# A helical minibinder on the surface of globin CTT-Y

The binder covered two helical stretches of globin CTT-Y from the midge Chironomus thummi piger. One offered proline, leucine and methionine side chains beside an aspartate. The other mixed aliphatic side chains with a glutamate, a lysine and asparagines.

Target sequence: TPCDDFKIMQEAWNTMKNEEVEILYTVFKAYPDIQAKFPQFVGKDLETIKGTAEFAVHATRIVSFMTEVISLLGNPDNLPAIMSLLSKLGKDHKGRGITVKQFDEFHEAFHNFLHTHSVWNDNVDAAWHCNEKEIRKVINANLE

Starting binder, 85 residues: NNGDGGGDEAFQQRLSFMRWAIPRLMRAYREARRRRRRNGGEEDEEDERRTLSSIYQMIQMMAEQSPEAGARAMAELQAFMAAAQ

Predicted starting complex, target first:
Amino acid sequence: TPCDDFKIMQEAWNTMKNEEVEILYTVFKAYPDIQAKFPQFVGKDLETIKGTAEFAVHATRIVSFMTEVISLLGNPDNLPAIMSLLSKLGKDHKGRGITVKQFDEFHEAFHNFLHTHSVWNDNVDAAWHCNEKEIRKVINANLE
Amino acid sequence: NNGDGGGDEAFQQRLSFMRWAIPRLMRAYREARRRRRRNGGEEDEEDERRTLSSIYQMIQMMAEQSPEAGARAMAELQAFMAAAQ
């Protein structure tokens, strides 16, 4: 099924994962309320912070986590590890007052970024959507 | 709504992921066991052991949320293992 096409999804992601700054920029540009949740970036001009080392460090951290989860997909032996990582992500963000709304906004902005790349075709997108749906169940459950 | 609120929904979402994961782990286990019985190498034995361990981990996580769901999943695994012998 499309949900099991892990290799094409992982290969497409590998071509885009080095665009960390552009990914975070796209998210903040689309959703300033997400930017407002970062104490070091709240209230600051996005165009100015985009070029800073601190922005790059945070962008890299976010994309590295996404890369870890994507790389674990496709081997069923990794499913308990995926559950543990996503449960921790949800609990950590709940502690910061982040809600399902911000995760929905991030998903939408991230999805729009992916579609600017021709390697992220309909087959890749279908595989991601199926898996993201299951991943979000764990995250959302830990956000309450 | 029947008054189950957000608590019941979160509980069902956690179980939903685990119920989605178990069949995938079971398929991997069947394939690993088939390879081990055909080939018998150290790598194939390790693959089977690892997948079985992952199934036990998922069942344990499930049992923490619902002892009844965990028990049903464990019984299903045990029946599979007994039938395959």

All structures and outcomes described here were predicted by computation, not measured in experiments.

At the start, the binder's first helix laid Phe17, Trp20 and Leu25 across this largely nonpolar surface. Its second helix met target Asp77 with Arg50, Thr51 and Ser54, and covered target Pro80 with side chains that included Met58 and Met61. Each design was made by mutating the best binder so far, the incumbent, and was compared with it.

## 1. Ala21→Val/Gln57→Ser

Consider first Ala21→Val/Gln57→Ser, which hurt predicted binding. Binder Ala21 had rested against target Leu79, and binder Gln57 against target Pro80. The variant could not be placed reliably on the target. Valine may have crowded the leucine, or serine may have fallen short of the proline. The starting design remained the incumbent.

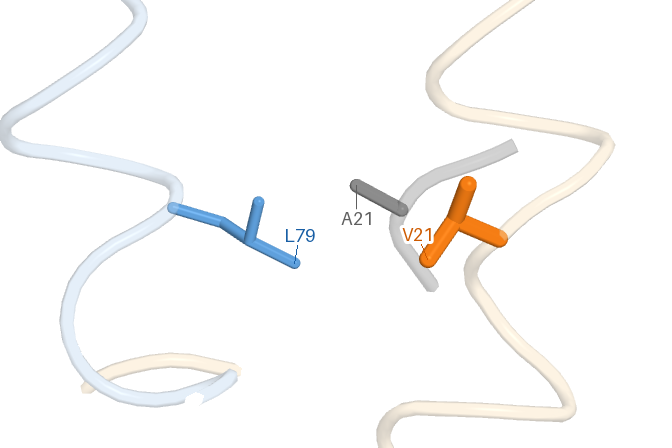
Ala21→Val is overlaid on the incumbent's pose beside target Leu79, with the old side chain gray, the new one orange and the target residue blue. These views use one predicted model apiece and draw its polar contacts as dashes; the description keeps to bonds found in a majority of the models.

## 2. Leu25→Val/Met61→Val

The Leu25→Val/Met61→Val form was predicted to grip the target less tightly and was set aside. Binder Leu25 had touched target Pro76, while binder Met61 had spanned target Pro80 and Met83. No dependable pose emerged, but valine is shorter than either residue and less suited to a helix, so both reach and stability may have suffered.

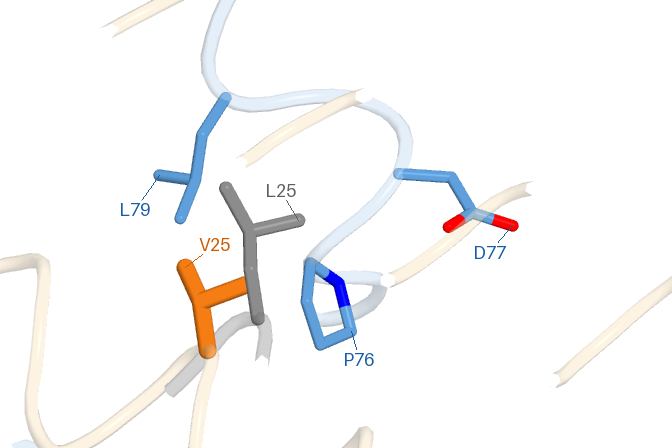
Leu25→Val is shown with target Pro76, Asp77 and Leu79.

## 3. Phe17→Pro/Met58→Val

Predicted binding under Phe17→Pro/Met58→Val was impaired, and the incumbent stood. The ring of binder Phe17 had lain against target Met83, Glu134 and Val138, and binder Met58 against target Leu79 and Pro80. The new arrangement was uncertain. Both mutations removed nonpolar surface, and proline, which lacks the backbone NH used in helical hydrogen bonding, may also have distorted the first helix.

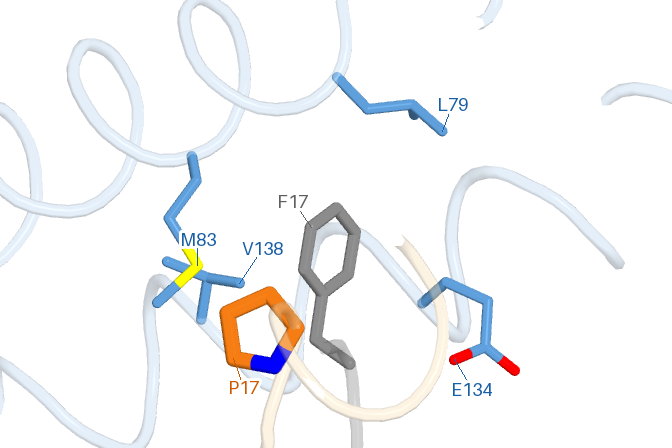
Phe17→Pro is overlaid on the incumbent's pose with target Leu79, Met83, Glu134 and Val138.

## 4. Leu25→Val/Ser54→His

Carrying Leu25→Val/Ser54→His, the binder was expected to bind less readily, and neither mutation was kept. Binder Ser54 had fitted against target Asp77 and Pro80, hydrogen bonding to the aspartate's backbone. Histidine may have been too bulky for so close an approach. However, the variant had no trustworthy pose, and shortening binder Leu25 beside target Pro76 could also have caused the loss.

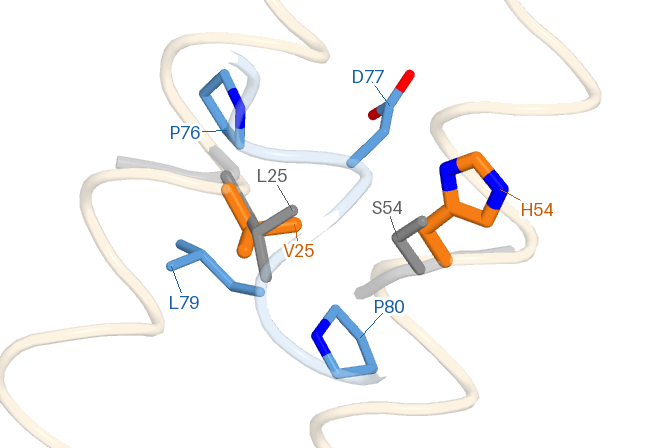
Ser54→His and Leu25→Val are overlaid on the incumbent's pose with target Pro76, Asp77, Leu79 and Pro80.

## 5. Gln13→Asp/Ser16→Trp

On evaluation, Gln13→Asp/Ser16→Trp was predicted to bind more weakly than the incumbent and was dropped. Both original residues had touched target Lys137, the serine also forming a hydrogen bond with it. Aspartate can pair with lysine, but the complex was too uncertain to show such a pairing. Losing the glutamine's reach or exchanging a small hydroxyl for a bulky indole were both plausible costs.

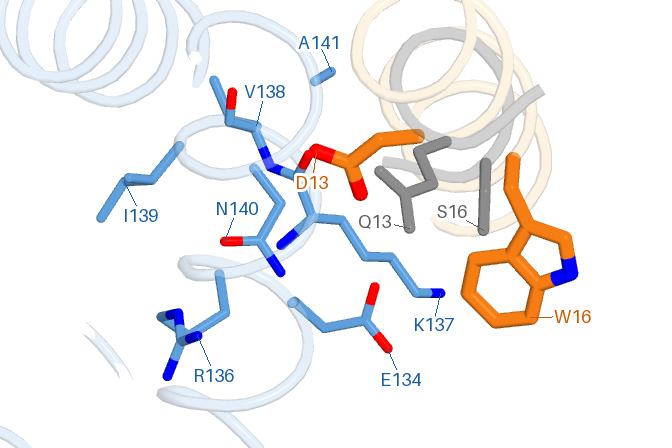
Gln13→Asp and Ser16→Trp are overlaid on the incumbent's pose near target residues including Glu134, Lys137, Asn140 and Ala141.

## 6. Tyr56→Arg/Ala84→Leu

Take next Tyr56→Arg/Ala84→Leu, which weakened computed binding and was discarded. Neither binder Tyr56, in the second helix, nor binder Ala84, in the third, had made lasting contact with the target, and the variant's placement was unresolved. The contacts did not explain this result.

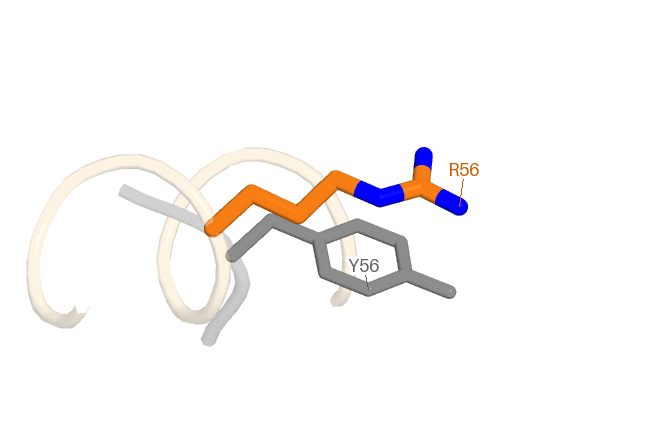
Tyr56→Arg is shown with no target residue near enough to be drawn.

## 7. Thr51→Tyr

The Thr51→Tyr form had a looser predicted grip, leaving the incumbent unchanged. Binder Thr51 had hydrogen bonded to target Asp77. Tyrosine also carries a hydroxyl, but at the far end of a rigid ring, where it probably could not reproduce the short link to the aspartate. No reliable pose was available to confirm this.

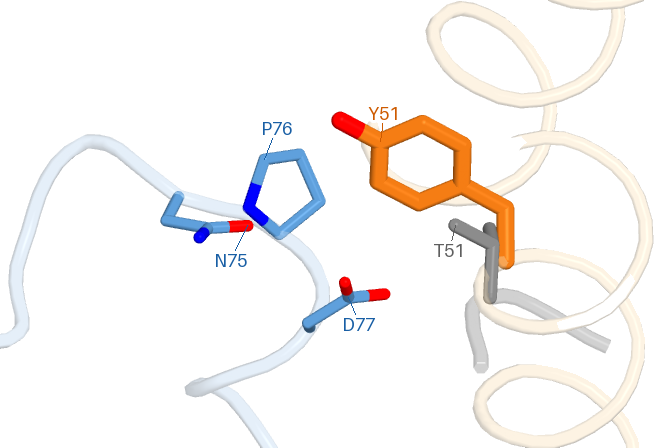
Thr51→Tyr is shown with target Asn75, Pro76 and Asp77.

## 8. Ser16→Phe/Arg50→His

Under Ser16→Phe/Arg50→His, modelled binding was impaired, and the pair was not retained. Binder Ser16 had hydrogen bonded to target Lys137, and binder Arg50 had formed a salt bridge with target Asp77. Phenylalanine has no hydroxyl and histidine is mostly uncharged at neutral pH, so either polar link may have been missed. The new contacts could not be established.

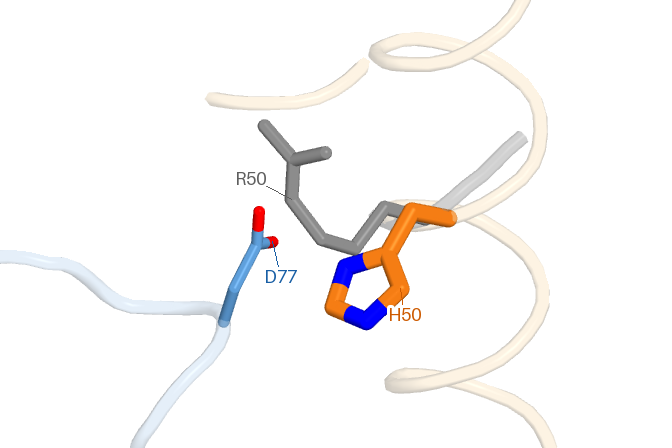
Arg50→His is overlaid on the incumbent's pose beside target Asp77.

## 9. Arg14→Leu/Arg72→Leu

With Arg14→Leu/Arg72→Leu, the binder was predicted to bind far more readily and became the incumbent. Binder Leu14 still touched target Ala141, although the arginine's hydrogen bond to that residue's backbone was gone. Binder position 72, in the third helix, had no persistent target contact before or after.

Elsewhere, binder Gln13 gained contact with target Asn140 and Ala141, and binder Phe17 with target Ile135. Binder Met18 and Ala21 drew away from target Met83 and Leu79, respectively. The first helix may have settled more favorably against the target, but the gain could not be assigned to either mutation alone.

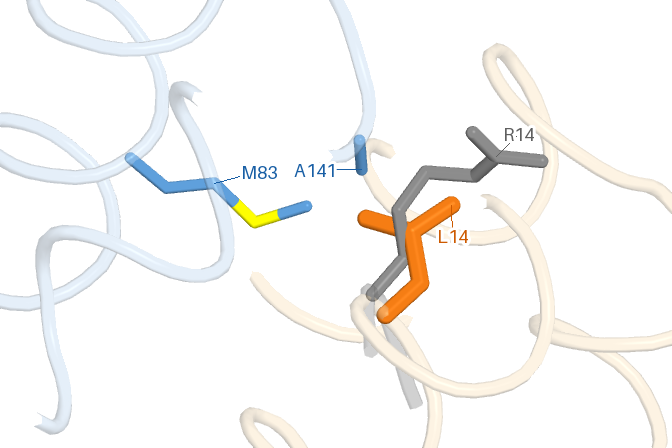
Arg14→Leu is shown with target Met83 and Ala141.

## 10. Phe17→Leu/Arg50→Phe

Turn to Phe17→Leu/Arg50→Phe, which greatly hurt predicted binding and was rejected. In the incumbent, Phe17 sat among target Met83, Glu134, Ile135, Lys137 and Val138, and binder Arg50 paired with target Asp77. The variant found no convincing pose. Leucine may have underfilled the ring's space, while phenylalanine at position 50 could offer the aspartate no countercharge.

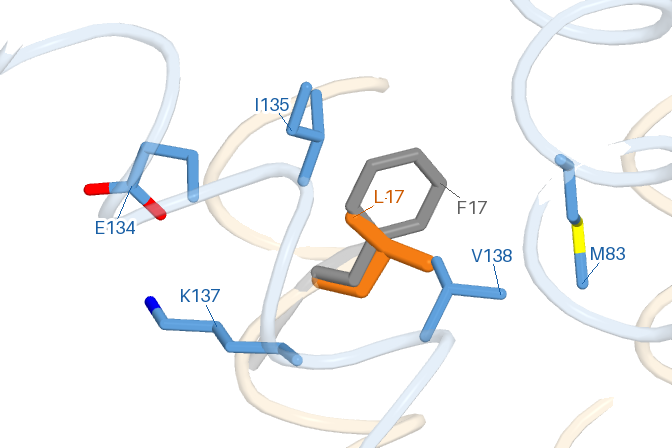
Phe17→Leu is overlaid on the incumbent's pose with target Met83, Glu134, Ile135, Lys137 and Val138.

## 11. Ala21→Glu/Leu25→Val

The Ala21→Glu/Leu25→Val form was computed to hold the target far less tightly, so the incumbent stayed. Binder Ala21 had only grazed target Leu79, while binder Leu25 had covered target Pro76 and Leu79. The bound geometry was uncertain, but a carboxylate beside this nonpolar patch would probably be costly to strip of water, and valine may have covered less of the patch.

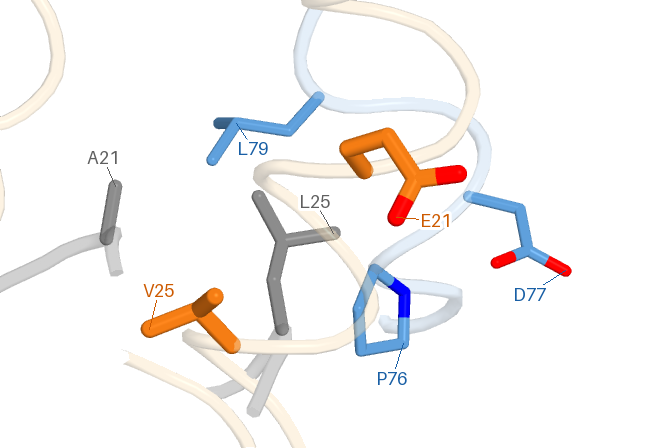
Leu25→Val and Ala21→Glu are shown with target Pro76, Asp77 and Leu79.

## 12. Gln13→Val

Predicted binding under Gln13→Val was severely impaired, and the glutamine was kept. It had extended along target Lys137, Asn140 and Ala141. Although the variant could not be positioned with confidence, the single mutation suggested that this partly polar edge suited a long, flexible amide much better than a short, branched hydrocarbon.

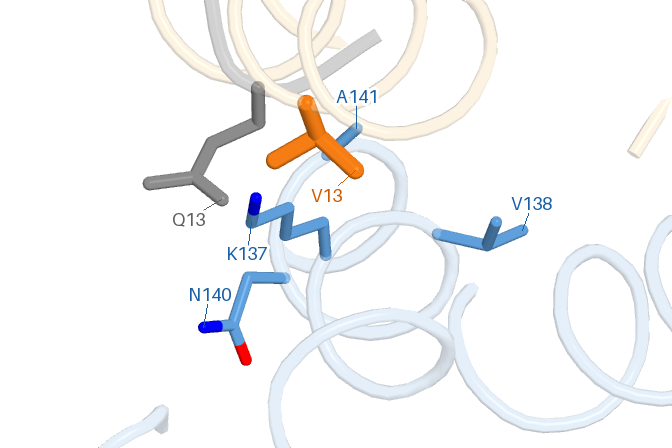
Gln13→Val is overlaid on the incumbent's pose with target Lys137, Val138, Asn140 and Ala141.

## 13. Phe17→Asp/Ser54→Arg

Bearing Phe17→Asp/Ser54→Arg, the binder was expected to bind far less readily and was set aside. No credible pose was obtained. Aspartate would have brought a negative charge into the ring's largely nonpolar site, near target Glu134. Arginine replaced a small serine that had bonded to the backbone of target Asp77 and touched target Pro80. Either mismatch could have accounted for the loss.

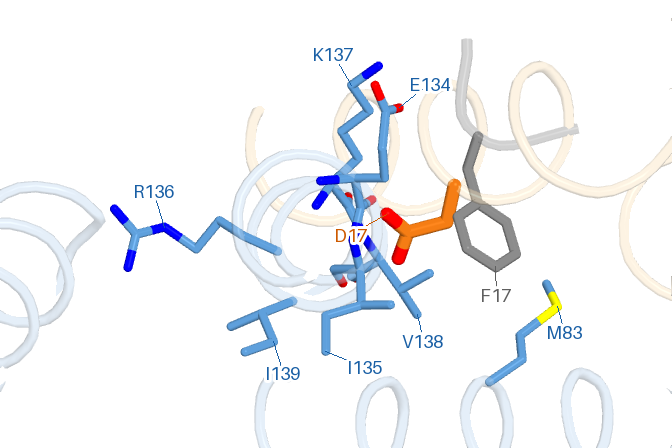
Phe17→Asp is overlaid on the incumbent's pose near target residues including Met83, Glu134, Ile135 and Val138.

## 14. Trp20→Phe

When assessed, Trp20→Phe was predicted to bind far more weakly than the incumbent and was not adopted. Binder Trp20 had bridged the target's two helical stretches, touching Leu79 on one and Glu134 and Ile135 on the other. The variant's contacts were unresolved. Aromatic character alone was evidently insufficient, perhaps because only the larger indole could span the gap.

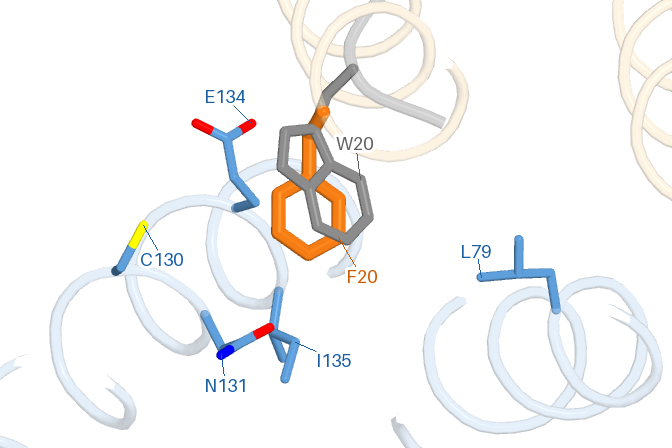
Trp20→Phe is shown with target Leu79, Cys130, Asn131, Glu134 and Ile135.

## 15. Leu14→Tyr/Ser54→Asn

Consider Leu14→Tyr/Ser54→Asn, which left predicted binding about the same. Binder Tyr14 kept the contact with target Ala141, reached target Met83 and hydrogen bonded to target Asn142. Binder Asn54 hydrogen bonded to target Asp77, in place of the serine's backbone bond and its contact with target Pro80.

Binder Arg24 also gained a salt bridge with target Asp4. Against this, binder Gln13 lost target Asn140, binder Phe17 lost target Ile135, and binder Thr51 lost its hydrogen bond to target Asp77. Gains and losses apparently offset one another, and the incumbent was retained.

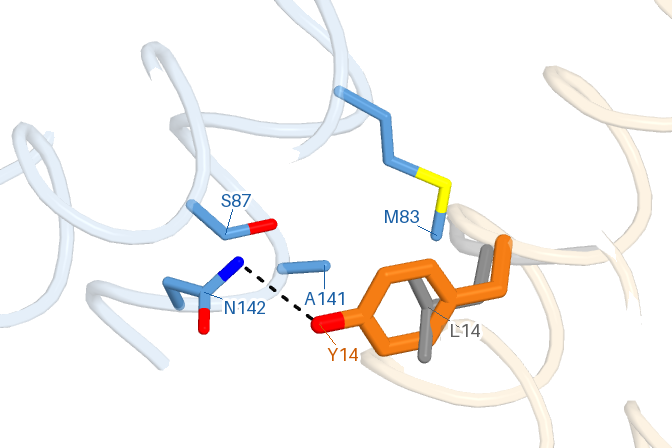
Leu14→Tyr is shown with target Met83, Ser87, Ala141 and Asn142.

## 16. Ala32→Lys/Ser53→Ala

The Ala32→Lys/Ser53→Ala form was predicted to grip the target far more tightly and became the incumbent. Binder Ala32 had made no regular target contact, whereas lysine reached from the first helix to form a salt bridge with target Asp77. Binder position 53 stayed out of the interface, although alanine may have steadied the second helix.

The salt bridge was an attractive explanation, but the mutations were not tested separately. The gain came even though binder Asp47 approached the like-charged target Asp77, binder Leu14 left target Ala141, and binder Phe17 lost touch with target Glu134 and Lys137.

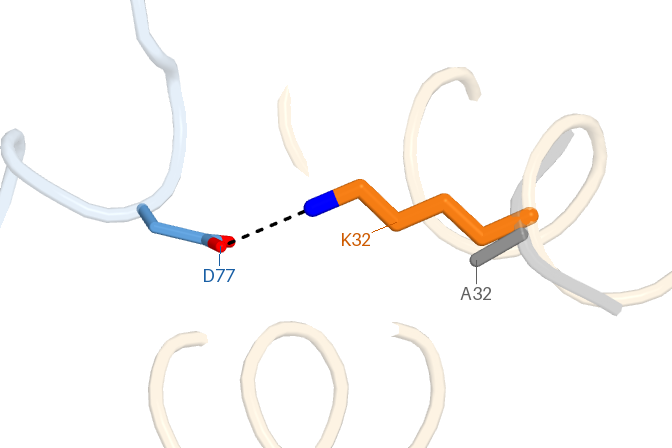
Ala32→Lys is shown with target Asp77.

## 17. Gly6→Arg/Trp20→Lys

Computed binding under Gly6→Arg/Trp20→Lys was greatly impaired, and both mutations were dropped. Binder position 6 merely brushed target Glu144 in either form. Binder Lys20 exchanged the indole's contacts with target Leu79, Glu134 and Ile135 for a salt bridge to that glutamate, which also put its charge near target Lys137.

Binder Leu14 gained contact with target Met83, Val138 and Ala141, but binder Gln13 lost target Asn140 and Ala141, and binder Phe17 lost target Ile135. Together with design 14, this suggested that the indole's broad surface was worth more than an ion pair beside a competing positive charge.

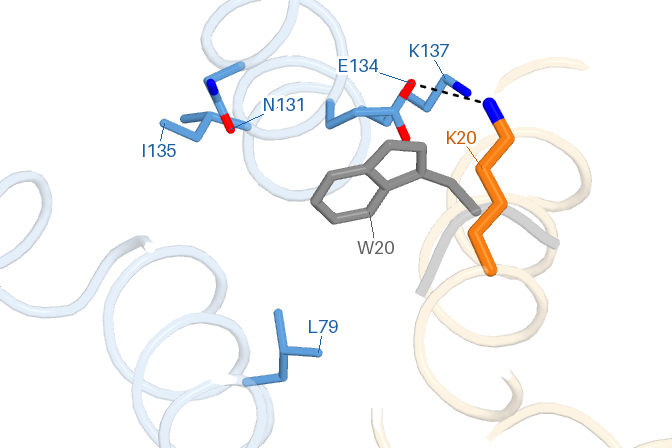
Trp20→Lys is shown with target Leu79, Asn131, Glu134, Ile135 and Lys137.

## 18. Leu25→Val

With Leu25→Val alone, the binder was predicted to bind less readily, and leucine was kept. Valine still touched target Pro76 but no longer reached target Leu79. Binder Trp20 also lost target Leu79 and Ile135, while binder Leu14 regained target Ala141 and binder Phe17 regained target Glu134 and Lys137. Poorer coverage of the target leucine was a likely cost, and it may have contributed in designs 2, 4 and 11.

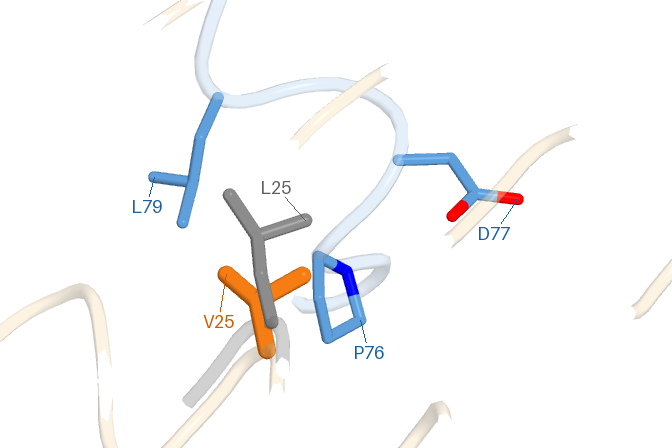
Leu25→Val is shown beside target Pro76, Asp77 and Leu79.

## 19. Ile22→Leu

On evaluation, Ile22→Leu was predicted to bind more strongly than the incumbent and replaced it. Neither side chain at this position in the binder's first helix made sustained contact with the target, so the interface offered no explanation. Leucine's greater preference for helices, or a better fit within the binder, may have helped.

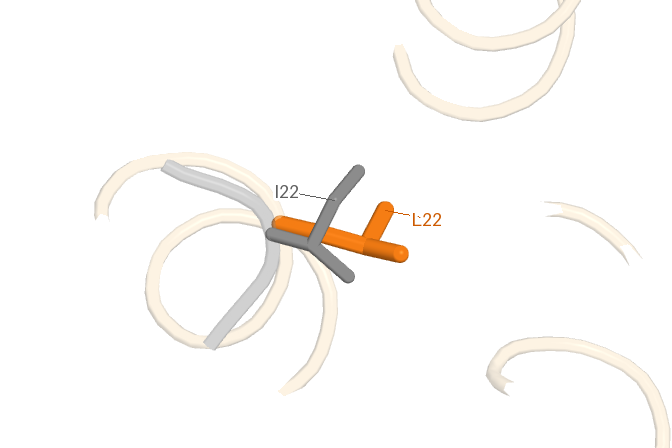
Ile22→Leu is shown with no target residue close enough to appear.

## The resulting binder

Design 19 was the best overall, with a confidently modelled interface and far better predicted binding than the start. It carried Arg14→Leu/Ile22→Leu/Ala32→Lys/Ser53→Ala/Arg72→Leu.

Final sequence: NNGDGGGDEAFQQLLSFMRWALPRLMRAYREKRRRRRRNGGEEDEEDERRTLASIYQMIQMMAEQSPEAGALAMAELQAFMAAAQ

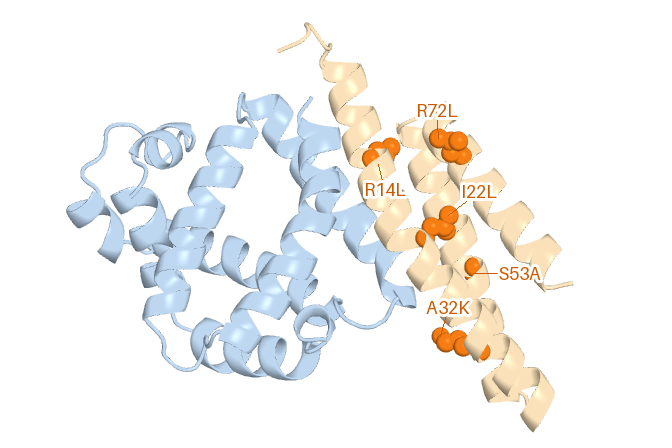
The whole final complex is shown with the target pale blue, the binder pale orange and the side chains that differ from the start as orange spheres.

## What the target asked of a binder

On the binder's first helix, the predictions favored large nonpolar side chains: Phe17 against target Met83, Ile135 and Val138, Trp20 across target Leu79, Glu134 and Ile135, and Leu25 over target Pro76 and Leu79. Single mutations supported the tryptophan and leucine, whereas the phenylalanine was changed only in pairs. From the second helix, binder Met58, Met61 and Met62 together covered target Pro80, Met83 and Ser84, although their individual contributions were not isolated.

Around this core, the predictions favored polar side chains of suitable length. Binder Gln13 lay along target Lys137, Asn140 and Ala141, binder Ser16 hydrogen bonded to that lysine, and binder Gln65 bonded to target Ser87 and Asn142. Target Asp77 was best served by small hydrogen bonding residues at binder positions 51 and 54 and a nearby positive charge, finally supplied by binder Lys32. Away from the interface, leucine was preferred to isoleucine at binder position 22.

The changes to avoid, as far as the predictions showed, were shrinking the core side chains, placing charge or proline among them, shortening binder Gln13 to valine, and replacing the small hydroxyl residues at the interface with bulky rings.